Mutations in a two-helix minibinder against the galactitol transporter subunit IIA of Listeria grayi

The binder covers a broad, mostly greasy surface of the PTS system galactitol transporter subunit IIA from Listeria grayi, part of a bacterial sugar-uptake system. Methionine, leucine, valine and proline side chains, from helices, strands and loops, make up much of this surface, and charged and polar residues are interspersed among them. Every structure and every outcome below comes from computation, with binding judged from a modelled interface; none of it has been measured.

Target sequence: MAYQHMFRKDLIAFHWTAEDETQLFKQVAKELLAKGLVKDSYLAGLMDREAAFPTGLITKYLNIALPHCDTVHIETPFVYLVRLEESVTVKQMGDNQCMEARDFFFLGIKDPAEQVGLLQALMDLFMQEEFVAQYKQMDNAEQVYQLIMENLNN

Starting design, an 85-residue minibinder: QLSDEQRERFREGWEEAEDELEDLVKKIRKKMAKLRARRAADDSDSSGSKSADEEAAREENKLVNLLFDLLFELLYRLYKRLMAQ

Co-folded model of the target and the binder:
């Protein structure tokens, strides 16, 4: 699949803590910049976009957020997955309702074709009760990476 | 609780909404093709082409970001429609 390379074991962070969404964004931007995946303008672009157009989504099985920014800030496509120890408050897309999110999927998108397929693939996973139940039981990046790779190849 | 039928309805809804946006997507792709053709012609006339290349790149980036915004709006609308059923 065209987007399997966007999911990497070193782009999964478990057991992180953040005081709020802003501190989480700062930590993620630092890691992505150090890996050469984003430009130094990425953090400001990420924060501005989320403030203007929140990306939280309350789903039946899992609350998520899909932070992203304008493609100009991205060097290499990626999905950076963060699970926090404690949820932080974010806003839901579409209605700006406050919600709690613990699981964050930061999207680095440069190609519209990958944007369409990636979003659809992610929603297919989040709508599977069994996948989400397994995902919630994972405790480390290796377990999550294997689970995602097994389910993305379907 | 979400069945295979519900997930298929989500996918069908995604396709239906994409059809409604198809005219916009076709217009964006046509403009991008014209910008690439202009850029190729400008490259053969090397010294005057940098400003045109920069403008074409900015136009392409604006179109790409517009598409991304529409995909997120589509995602929200399709998911909420599914959950209302």

Two long helices of the binder, joined by a loop, lie on the target. In the model, helix 1 places Phe10 on the target's Met123 and Met127, Trp14 on Leu119, and Arg11 in a salt bridge with Asp124. Helix 2 sets Phe72 among the target's Leu66, His68, Met93 and Leu119, while Asp69 pairs with Arg49 and Tyr79 reaches Thr59 and Lys60. Each trial mutates the working design, which is replaced only when a variant is predicted to be stronger.

Trial 1 tests p.Arg7Leu+p.Asn65Gln+p.Leu71Phe. In the starting design, Arg7 lies against the target's Met127, Asn65 contacts Asp70 and hydrogen-bonds to the backbone of Thr71, and Leu71 sits on Val116 and Leu119. As a result of the three mutations, predicted affinity toward the target is lost, and the working design stays unchanged. The model does not place the new side chains reliably, so the contacts cannot say which replacement is at fault.

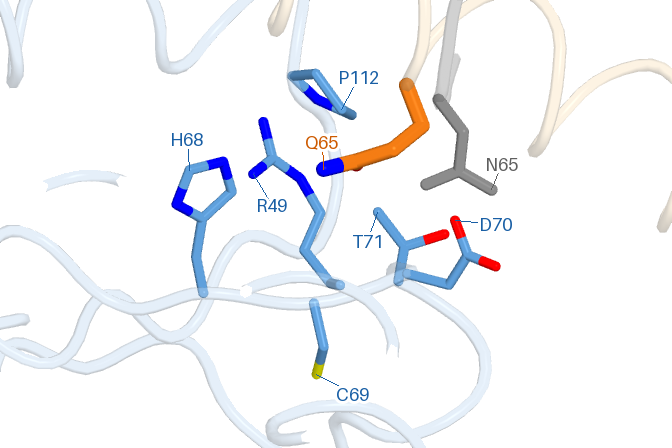
Close-up of p.Asn65Gln, with the old side chain in gray, the new one in orange and the target's Arg49, His68, Cys69, Asp70, Thr71 and Pro112 in blue. Only one of the repeated predictions is pictured each time, with dashes for its possible hydrogen bonds; only those that persist from model to model count as bonds in the text.

Trial 2 makes one mutation, p.Ala56Leu, near the start of helix 2, where Ala56 has no lasting contact with the target. Variant p.Ala56Leu, scored against the target, shows a predicted gain in affinity, and it becomes the working design. Leu56 does not settle on the target either. The contacts therefore leave the gain unexplained, although a larger greasy side chain may help the binder's own packing.

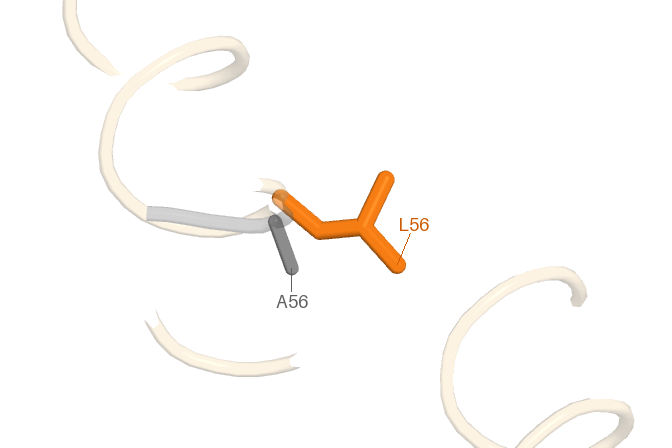
Close-up of p.Ala56Leu, with the old binder laid onto the new pose and no target residue close enough to be drawn.

Trial 3 tests p.Asn61His, also on helix 2. Asn61 hydrogen-bonds to the target's Thr71. The variant is built from the working design and, toward the target, is predicted to be neither stronger nor weaker, so it is not carried forward. His61 only grazes Asp70 and Thr71, while Trp14 gains a hydrogen bond to the backbone of Val116. One contact may offset the other.

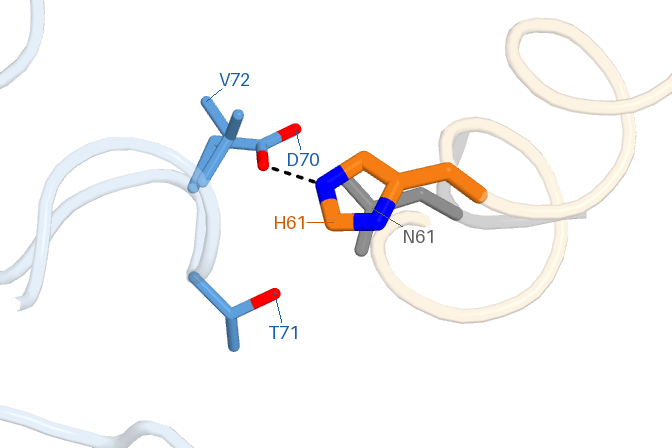
Close-up of p.Asn61His beside the target's Asp70, Thr71 and Val72.

Trial 4 combines p.Leu21Asn+p.Lys50Ala. Leu21, on helix 1, lightly touches the target's Val116; Lys50, on helix 2, has no steady contact. As a result of this pair, predicted affinity toward the target is lost by a wide margin, and the working design stands. The variant's pose is unreliable. Polar asparagine is a poor match for greasy surroundings, which may contribute, but the pair is not separated.

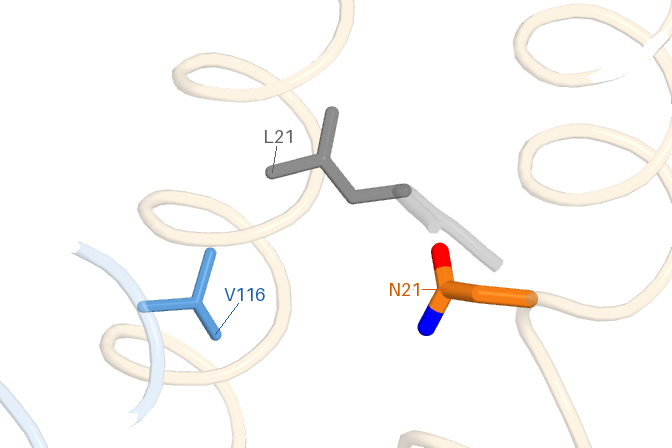
Close-up of p.Leu21Asn, with the variant laid onto the earlier design's pose beside the target's Val116.

Trial 5 combines p.Arg11Met+p.Asn65Leu. Arg11 forms a salt bridge with the target's Asp124, and Asn65 packs against Asp70. The double variant, scored against the target, shows a large predicted loss in affinity and is dropped. Neither new side chain has a dependable position. Both replacements are uncharged and greasy, so they cannot restore the salt bridge or offer Asp70 a polar partner, a likely part of the loss.

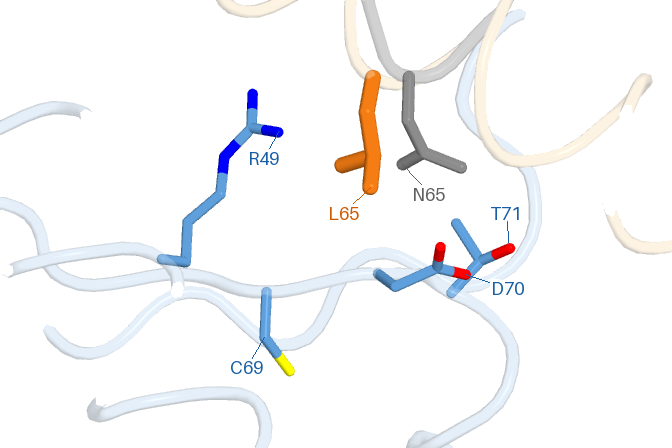
Close-up of p.Asn65Leu beside the target's Arg49, Cys69, Asp70 and Thr71.

Trial 6 tests p.Trp14Thr+p.Leu71Tyr+p.Glu73Asn. Trp14 covers the target's Leu119 and Gln120, Leu71 sits on Val116, and Glu73 lightly meets Gly94. The triple variant is built from the working design; toward the target, it is predicted to be the weaker binder, and it is set aside. Thr14 keeps only Gln120, Tyr71 reaches Val116 and Leu119, and Asn73 finds no steady partner. Arg7 gains a salt bridge with Asp124, but Tyr76 loses Asp95 and Leu75 loses Met93. The small threonine probably covers less greasy surface than tryptophan.

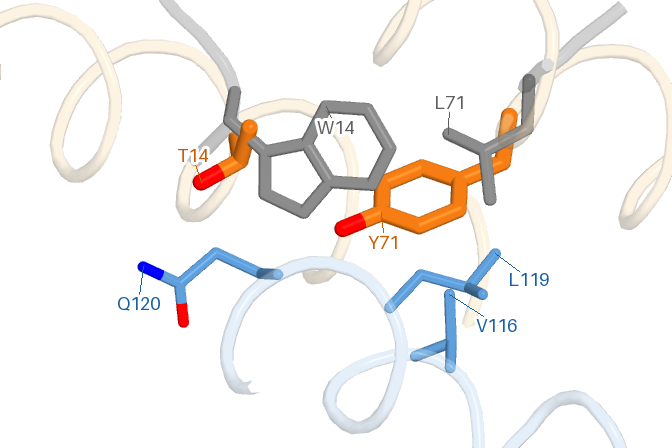
Close-up of p.Trp14Thr and p.Leu71Tyr beside the target's Val116, Leu119 and Gln120.

Trial 7 changes three helix 2 positions, p.Val64Lys+p.Phe68Ile+p.Leu75Met. Val64 rests on the target's Pro112, Phe68 on Pro112 and Val116, and Leu75 on Met93 and Met123. As a result of these mutations, predicted affinity toward the target is gained by a large margin, and the triple variant becomes the working design. Lys64 now spans Thr71 and Pro112, Ile68 meets Ile109 and Pro112, and Met75 touches Leu66, Met93, Leu119 and Met123. On helix 1, Arg7 acquires a salt bridge with Asp124, while Leu2 releases Tyr61 and Met127. Methionine's long, flexible side chain may suit this greasy patch, but the three mutations share the credit.

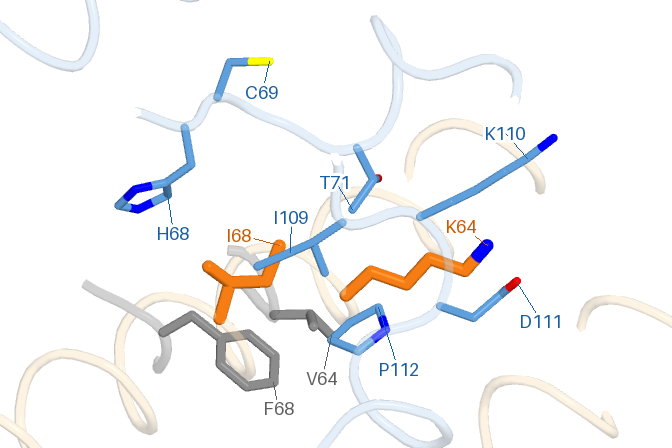
Close-up of p.Phe68Ile and p.Val64Lys beside the target's His68, Cys69, Thr71, Ile109, Lys110, Asp111 and Pro112.

Trial 8 tests p.Arg11Tyr alone. In this working design Arg11 merely brushes the target's Gln120, since Arg7 now holds Asp124. Variant p.Arg11Tyr, scored against the target, shows a predicted loss in affinity, and Arg11 is kept. Tyr11 does hydrogen-bond to Asp124, and Leu2 returns to Tyr61 and Met127. However, Phe10 loses Gln120, and Arg29 and Leu67 lose Ala113. The new contacts apparently do not repay those losses.

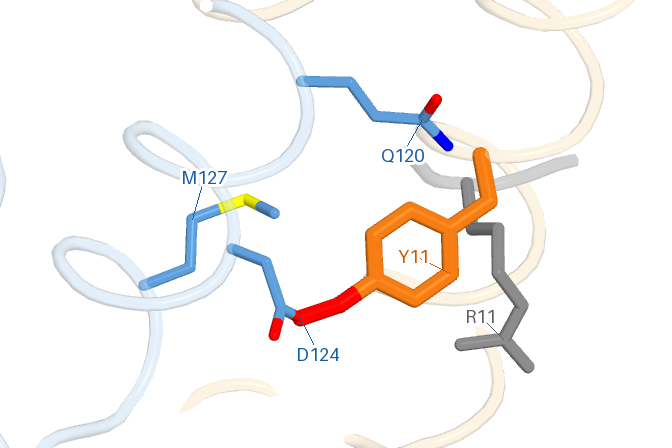
Close-up of p.Arg11Tyr beside the target's Gln120, Asp124 and Met127.

Trial 9 combines p.Arg7Ile+p.Met32Val+p.Phe72Leu+p.Tyr76Leu. Arg7 bridges to the target's Asp124 and lies on Met127 and Gln128. Met32 grazes Ala113, Phe72 fills a greasy site formed by Leu66, His68, Met93, Leu107 and Leu119, and Tyr76 covers Met93 and Gly94. The variant is built from the working design; toward the target, it is predicted to be much the weaker binder, and it is discarded. Its pose is not trustworthy. Isoleucine cannot carry arginine's charge, and leucine lacks the aromatic rings of phenylalanine and tyrosine, so several anchors may weaken at once.

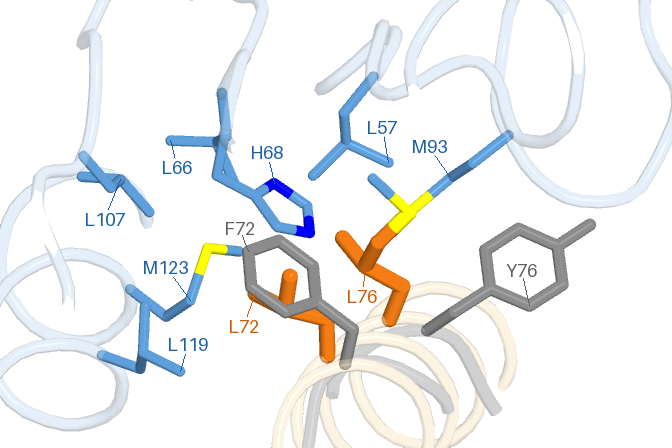
Close-up of p.Phe72Leu and p.Tyr76Leu beside the target's Leu57, Leu66, His68, Met93, Leu107, Leu119 and Met123.

Trial 10 combines p.Ser3Asp+p.Asn61His. Ser3, near the start of helix 1, barely meets the target's Tyr61 and Met127; Asn61 is similarly light on Thr71 and Val72. As a result of the two mutations, predicted affinity toward the target is gained, and both enter the working design. Asp3 packs against Tyr61, hydrogen-bonds to it, and forms another hydrogen bond to the backbone of Glu129, despite the nearby like charge. His61 hydrogen-bonds to Thr71 and also covers Val72. These polar contacts at both ends of the interface plausibly help, though the pair cannot be divided.

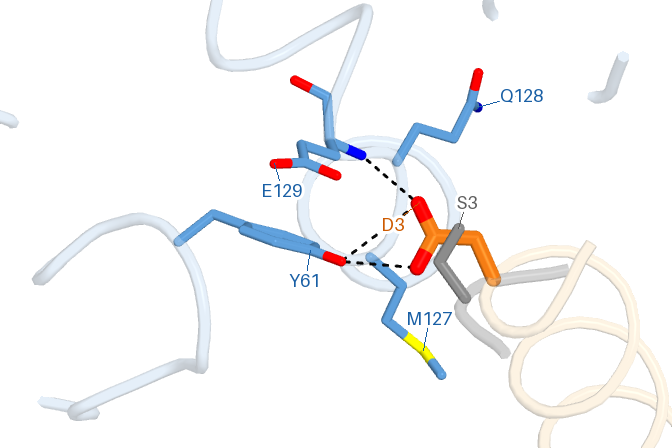
Close-up of p.Ser3Asp beside the target's Tyr61, Met127, Gln128 and Glu129.

Trial 11 tests p.Lys62Arg+p.Leu71Ala. Lys62 has no steady contact, and Leu71 rests on the target's Val116. The double variant, scored against the target, shows no predicted change in affinity and is not adopted. Ala71 still meets Val116, and Arg62 remains without a partner. Asn65 gains a hydrogen bond to Asp70, while Glu18 loses Val116 and Lys64 loses Thr71. The smaller side chain at position 71 seems to be tolerated.

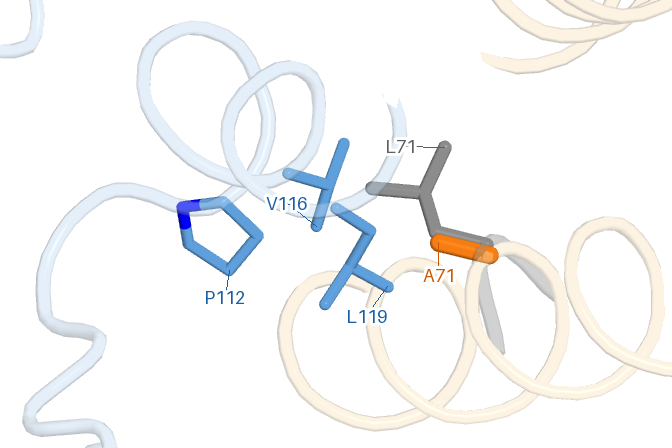
Close-up of p.Leu71Ala beside the target's Pro112, Val116 and Leu119.

Trial 12 combines p.Val25Glu+p.Asn65Pro+p.Leu67Ile+p.Phe72Tyr. Val25 skims the target's Ala113, Asn65 holds Asp70 and the backbone of Thr71, Leu67 covers Pro112 and Ala113, and Phe72 occupies its greasy site. The variant is built from the working design; toward the target, it is predicted to be far weaker, and it goes no further. Tyr72 keeps most of its packing and adds hydrogen bonds to His68 and Gln115. Pro65, though, only grazes Asp70, and Glu25 and Ile67 have no lasting contact. Proline commonly disturbs a helix, which may outweigh the gains at position 72.

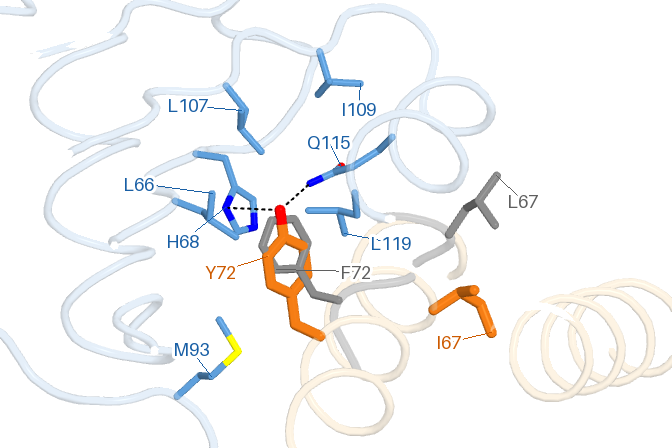
Close-up of p.Phe72Tyr and p.Leu67Ile beside the target's Leu66, His68, Met93, Leu107, Ile109, Gln115 and Leu119.

Trial 13 isolates p.Asp3Glu. Asp3 packs on and hydrogen-bonds to the target's Tyr61, and hydrogen-bonds to the backbone of Glu129. As a result of p.Asp3Glu, affinity toward the target is predicted to be neither gained nor lost, so Asp3 remains. Glu3 retains both hydrogen bonds but packs on Gln128 instead of Tyr61. The two acids share the same charge, which probably explains why they are interchangeable here.

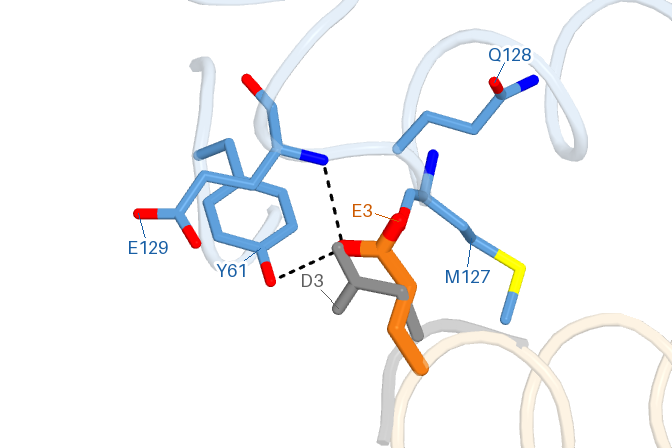
Close-up of p.Asp3Glu beside the target's Tyr61, Met127, Gln128 and Glu129.

Trial 14 combines p.Lys30Arg+p.Asp45Leu+p.Leu66Lys+p.Leu71Ala. Only Leu71 has a steady target contact, with Val116. The quadruple variant, scored against the target, shows a predicted gain in affinity and becomes the working design. Ala71 keeps Val116, and the other three new residues stay off the target. Asn65 gains a hydrogen bond to Asp70 and Tyr76 one to the backbone of Met93, while Glu18, Lys64 and Met75 each lose a contact. The added hydrogen bonds may contribute, but the gain belongs to the group.

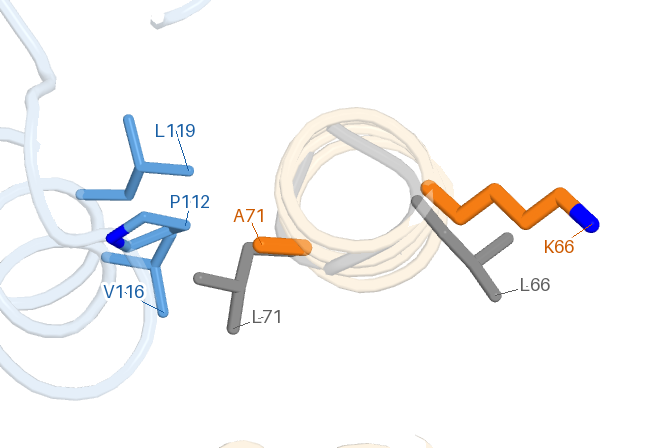
Close-up of p.Leu71Ala and p.Leu66Lys beside the target's Pro112, Val116 and Leu119.

Trial 15 tests p.Asp43Glu+p.Ser47Glu, at the end of helix 1 and in the loop. Neither original residue reaches the target. The double variant is built from the working design and, toward the target, is predicted to be neither stronger nor weaker; it is not retained. Both glutamates also stay clear of the target, which fits the flat result.

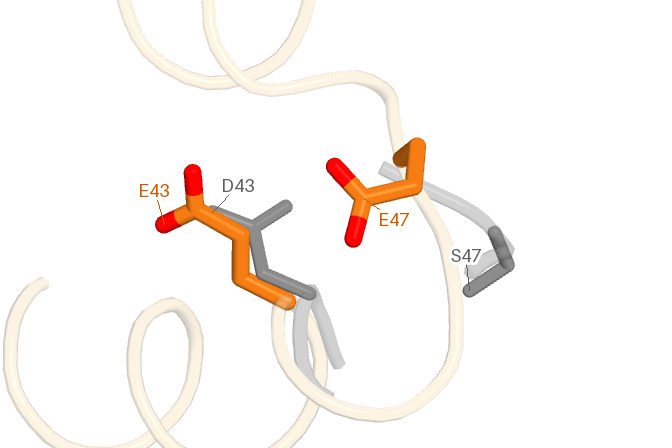
Close-up of p.Asp43Glu and p.Ser47Glu, with no target residue close enough to be drawn.

Trial 16 tests p.Lys26Glu+p.Asp42Ala+p.Asp43Glu, all on helix 1 and all without steady target contacts beforehand. As a result of these mutations, predicted affinity toward the target is lost, and the working design is unchanged. The new residues make no steady contact either, and Met75 even gains Leu66. The contacts do not explain the loss.

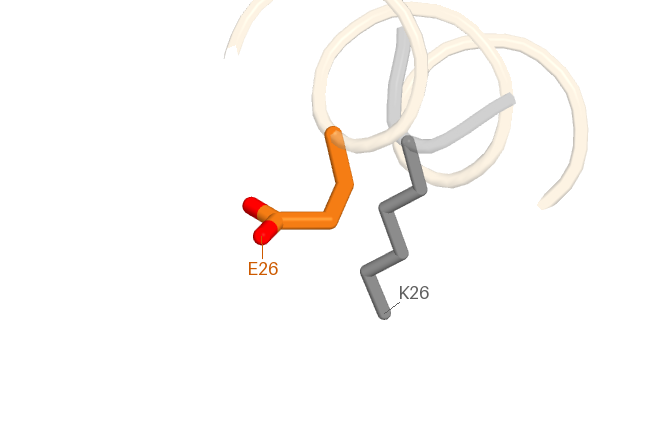
Close-up of p.Lys26Glu, with no target residue close enough to be drawn.

Trial 17 combines p.Trp14Phe+p.Ala71Gly+p.Phe72Met. Trp14 covers the target's Leu119 and Gln120, Ala71 meets Val116, and Phe72 packs among Leu66, His68 and Leu119. The triple variant, scored against the target, shows a large predicted loss in affinity and is rejected. Phe14 adds Val116 and Met72 adds Met93, yet Gly71 only grazes Gln115 and Leu119, and Asp3 loses Tyr61 and Glu129 as Leu2 takes up Tyr61 and Met127. Losing the polar contacts of Asp3 may matter more than the added greasy ones.

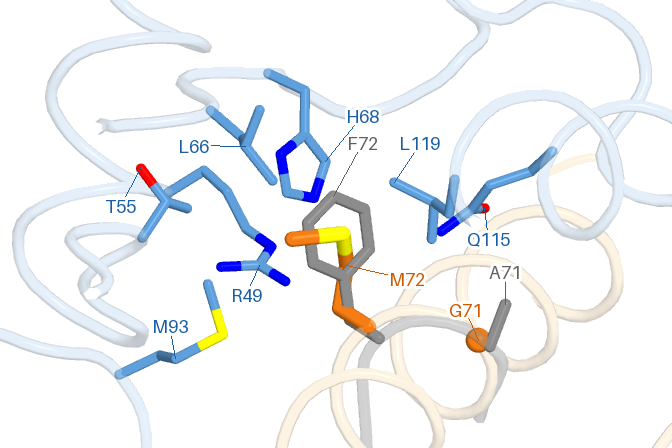
Close-up of p.Phe72Met and p.Ala71Gly beside the target's Arg49, Thr55, Leu66, His68, Met93, Gln115 and Leu119.

Trial 18 combines p.Asp3Arg+p.Asn65Ile. Asp3 holds the target's Tyr61 and Glu129; Asn65 hydrogen-bonds to Asp70 and to the backbone of Thr71. The double variant is built from the working design; toward the target, it is predicted to be much the weaker binder, and it is abandoned. Arg3 finds no lasting partner, and Ile65 still packs on Asp70 but has no side-chain polar group to hydrogen-bond. His61 shifts from Thr71 to Asp70. The loss of polar contacts at both sites is the likeliest reason.

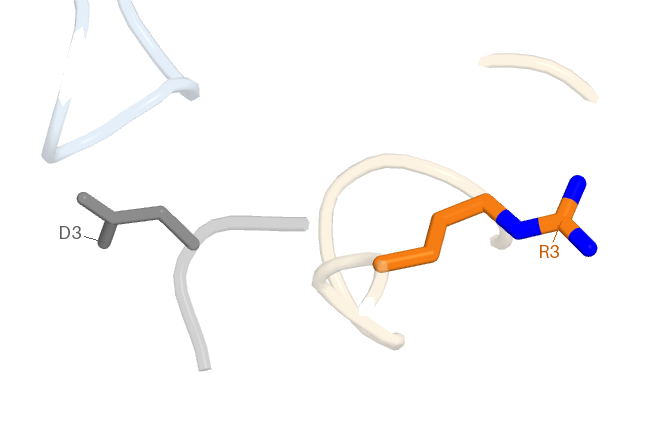
Close-up of p.Asp3Arg, with the old binder laid onto the new pose and no target residue close enough to be drawn.

Trial 19 combines p.His61Asn+p.Ala71Tyr. His61 hydrogen-bonds to the target's Thr71 and to the backbone of Val72, and Ala71 sits on Val116. As a result of the two mutations, predicted affinity toward the target is lost, and neither is kept. Asn61 barely meets Thr71 and Val72, Tyr71 still contacts Val116, and Val25 loses Ala113. The smaller asparagine probably gives up useful contact, although the role of Tyr71 cannot be separated.

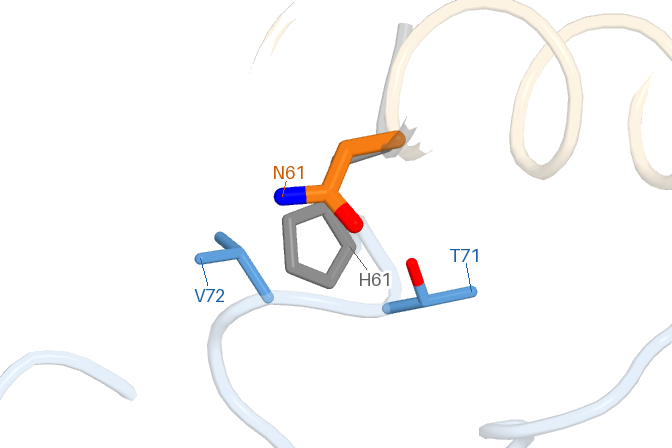
Close-up of p.His61Asn beside the target's Thr71 and Val72.

The best design overall is therefore the variant from trial 14, which also carries the mutations adopted in trials 2, 7 and 10. It is predicted to bind far more strongly than the starting design.

Final design: QLDDEQRERFREGWEEAEDELEDLVKKIRRKMAKLRARRAADDSLSSGSKSADEELAREEHKLKNKLIDLAFELMYRLYKRLMAQ

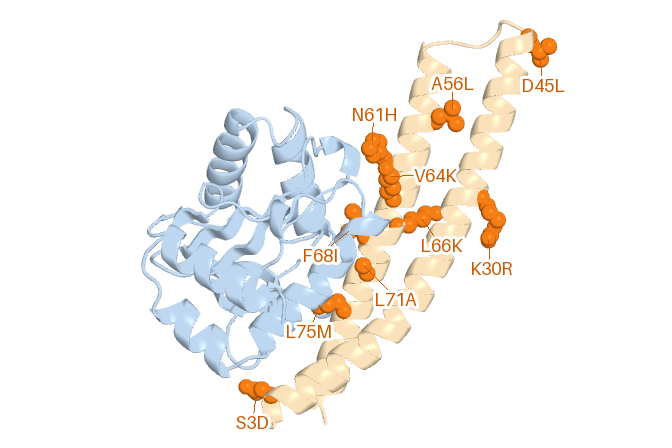
The whole final complex, with the target in pale blue, the binder in pale orange and the side chains that differ from the start as orange spheres.

For this target, the predictions favor a greasy core framed by well-placed polar contacts. On helix 1, position 3 favors a short acid, Asp or Glu, facing the target's Tyr61 and Glu129; Arg there appears only in a losing pair. Arg7 is worth keeping for Asp124, and Arg11 is best left alone, since tyrosine costs predicted affinity even by itself. Trp14 suits Leu119 and Gln120, while Thr and Phe occur only in losing combinations. On helix 2, Asn65 fits Asp70 and Thr71, and Gln, Leu, Pro and Ile all accompany losses. His61 looks useful beside Thr71 and Val72, but its benefit is not isolated. Lys64, Ile68 and Met75 are favored as a set. Position 71 accepts Leu or Ala against Val116, whereas Phe, Tyr and Gly appear only in weaker variants. Phe72 and Tyr76 merit their aromatic rings beside Leu66, His68 and Met93, though no replacement is tested alone. Asp69, paired with Arg49, and Tyr79, beside Thr59 and Lys60, are never varied. The pattern to avoid is trading polar partners for greasy side chains at the rim, or large greasy ones for small or polar ones in the core. Positions away from the target also deserve care, because Leu56 brings a predicted gain without touching it.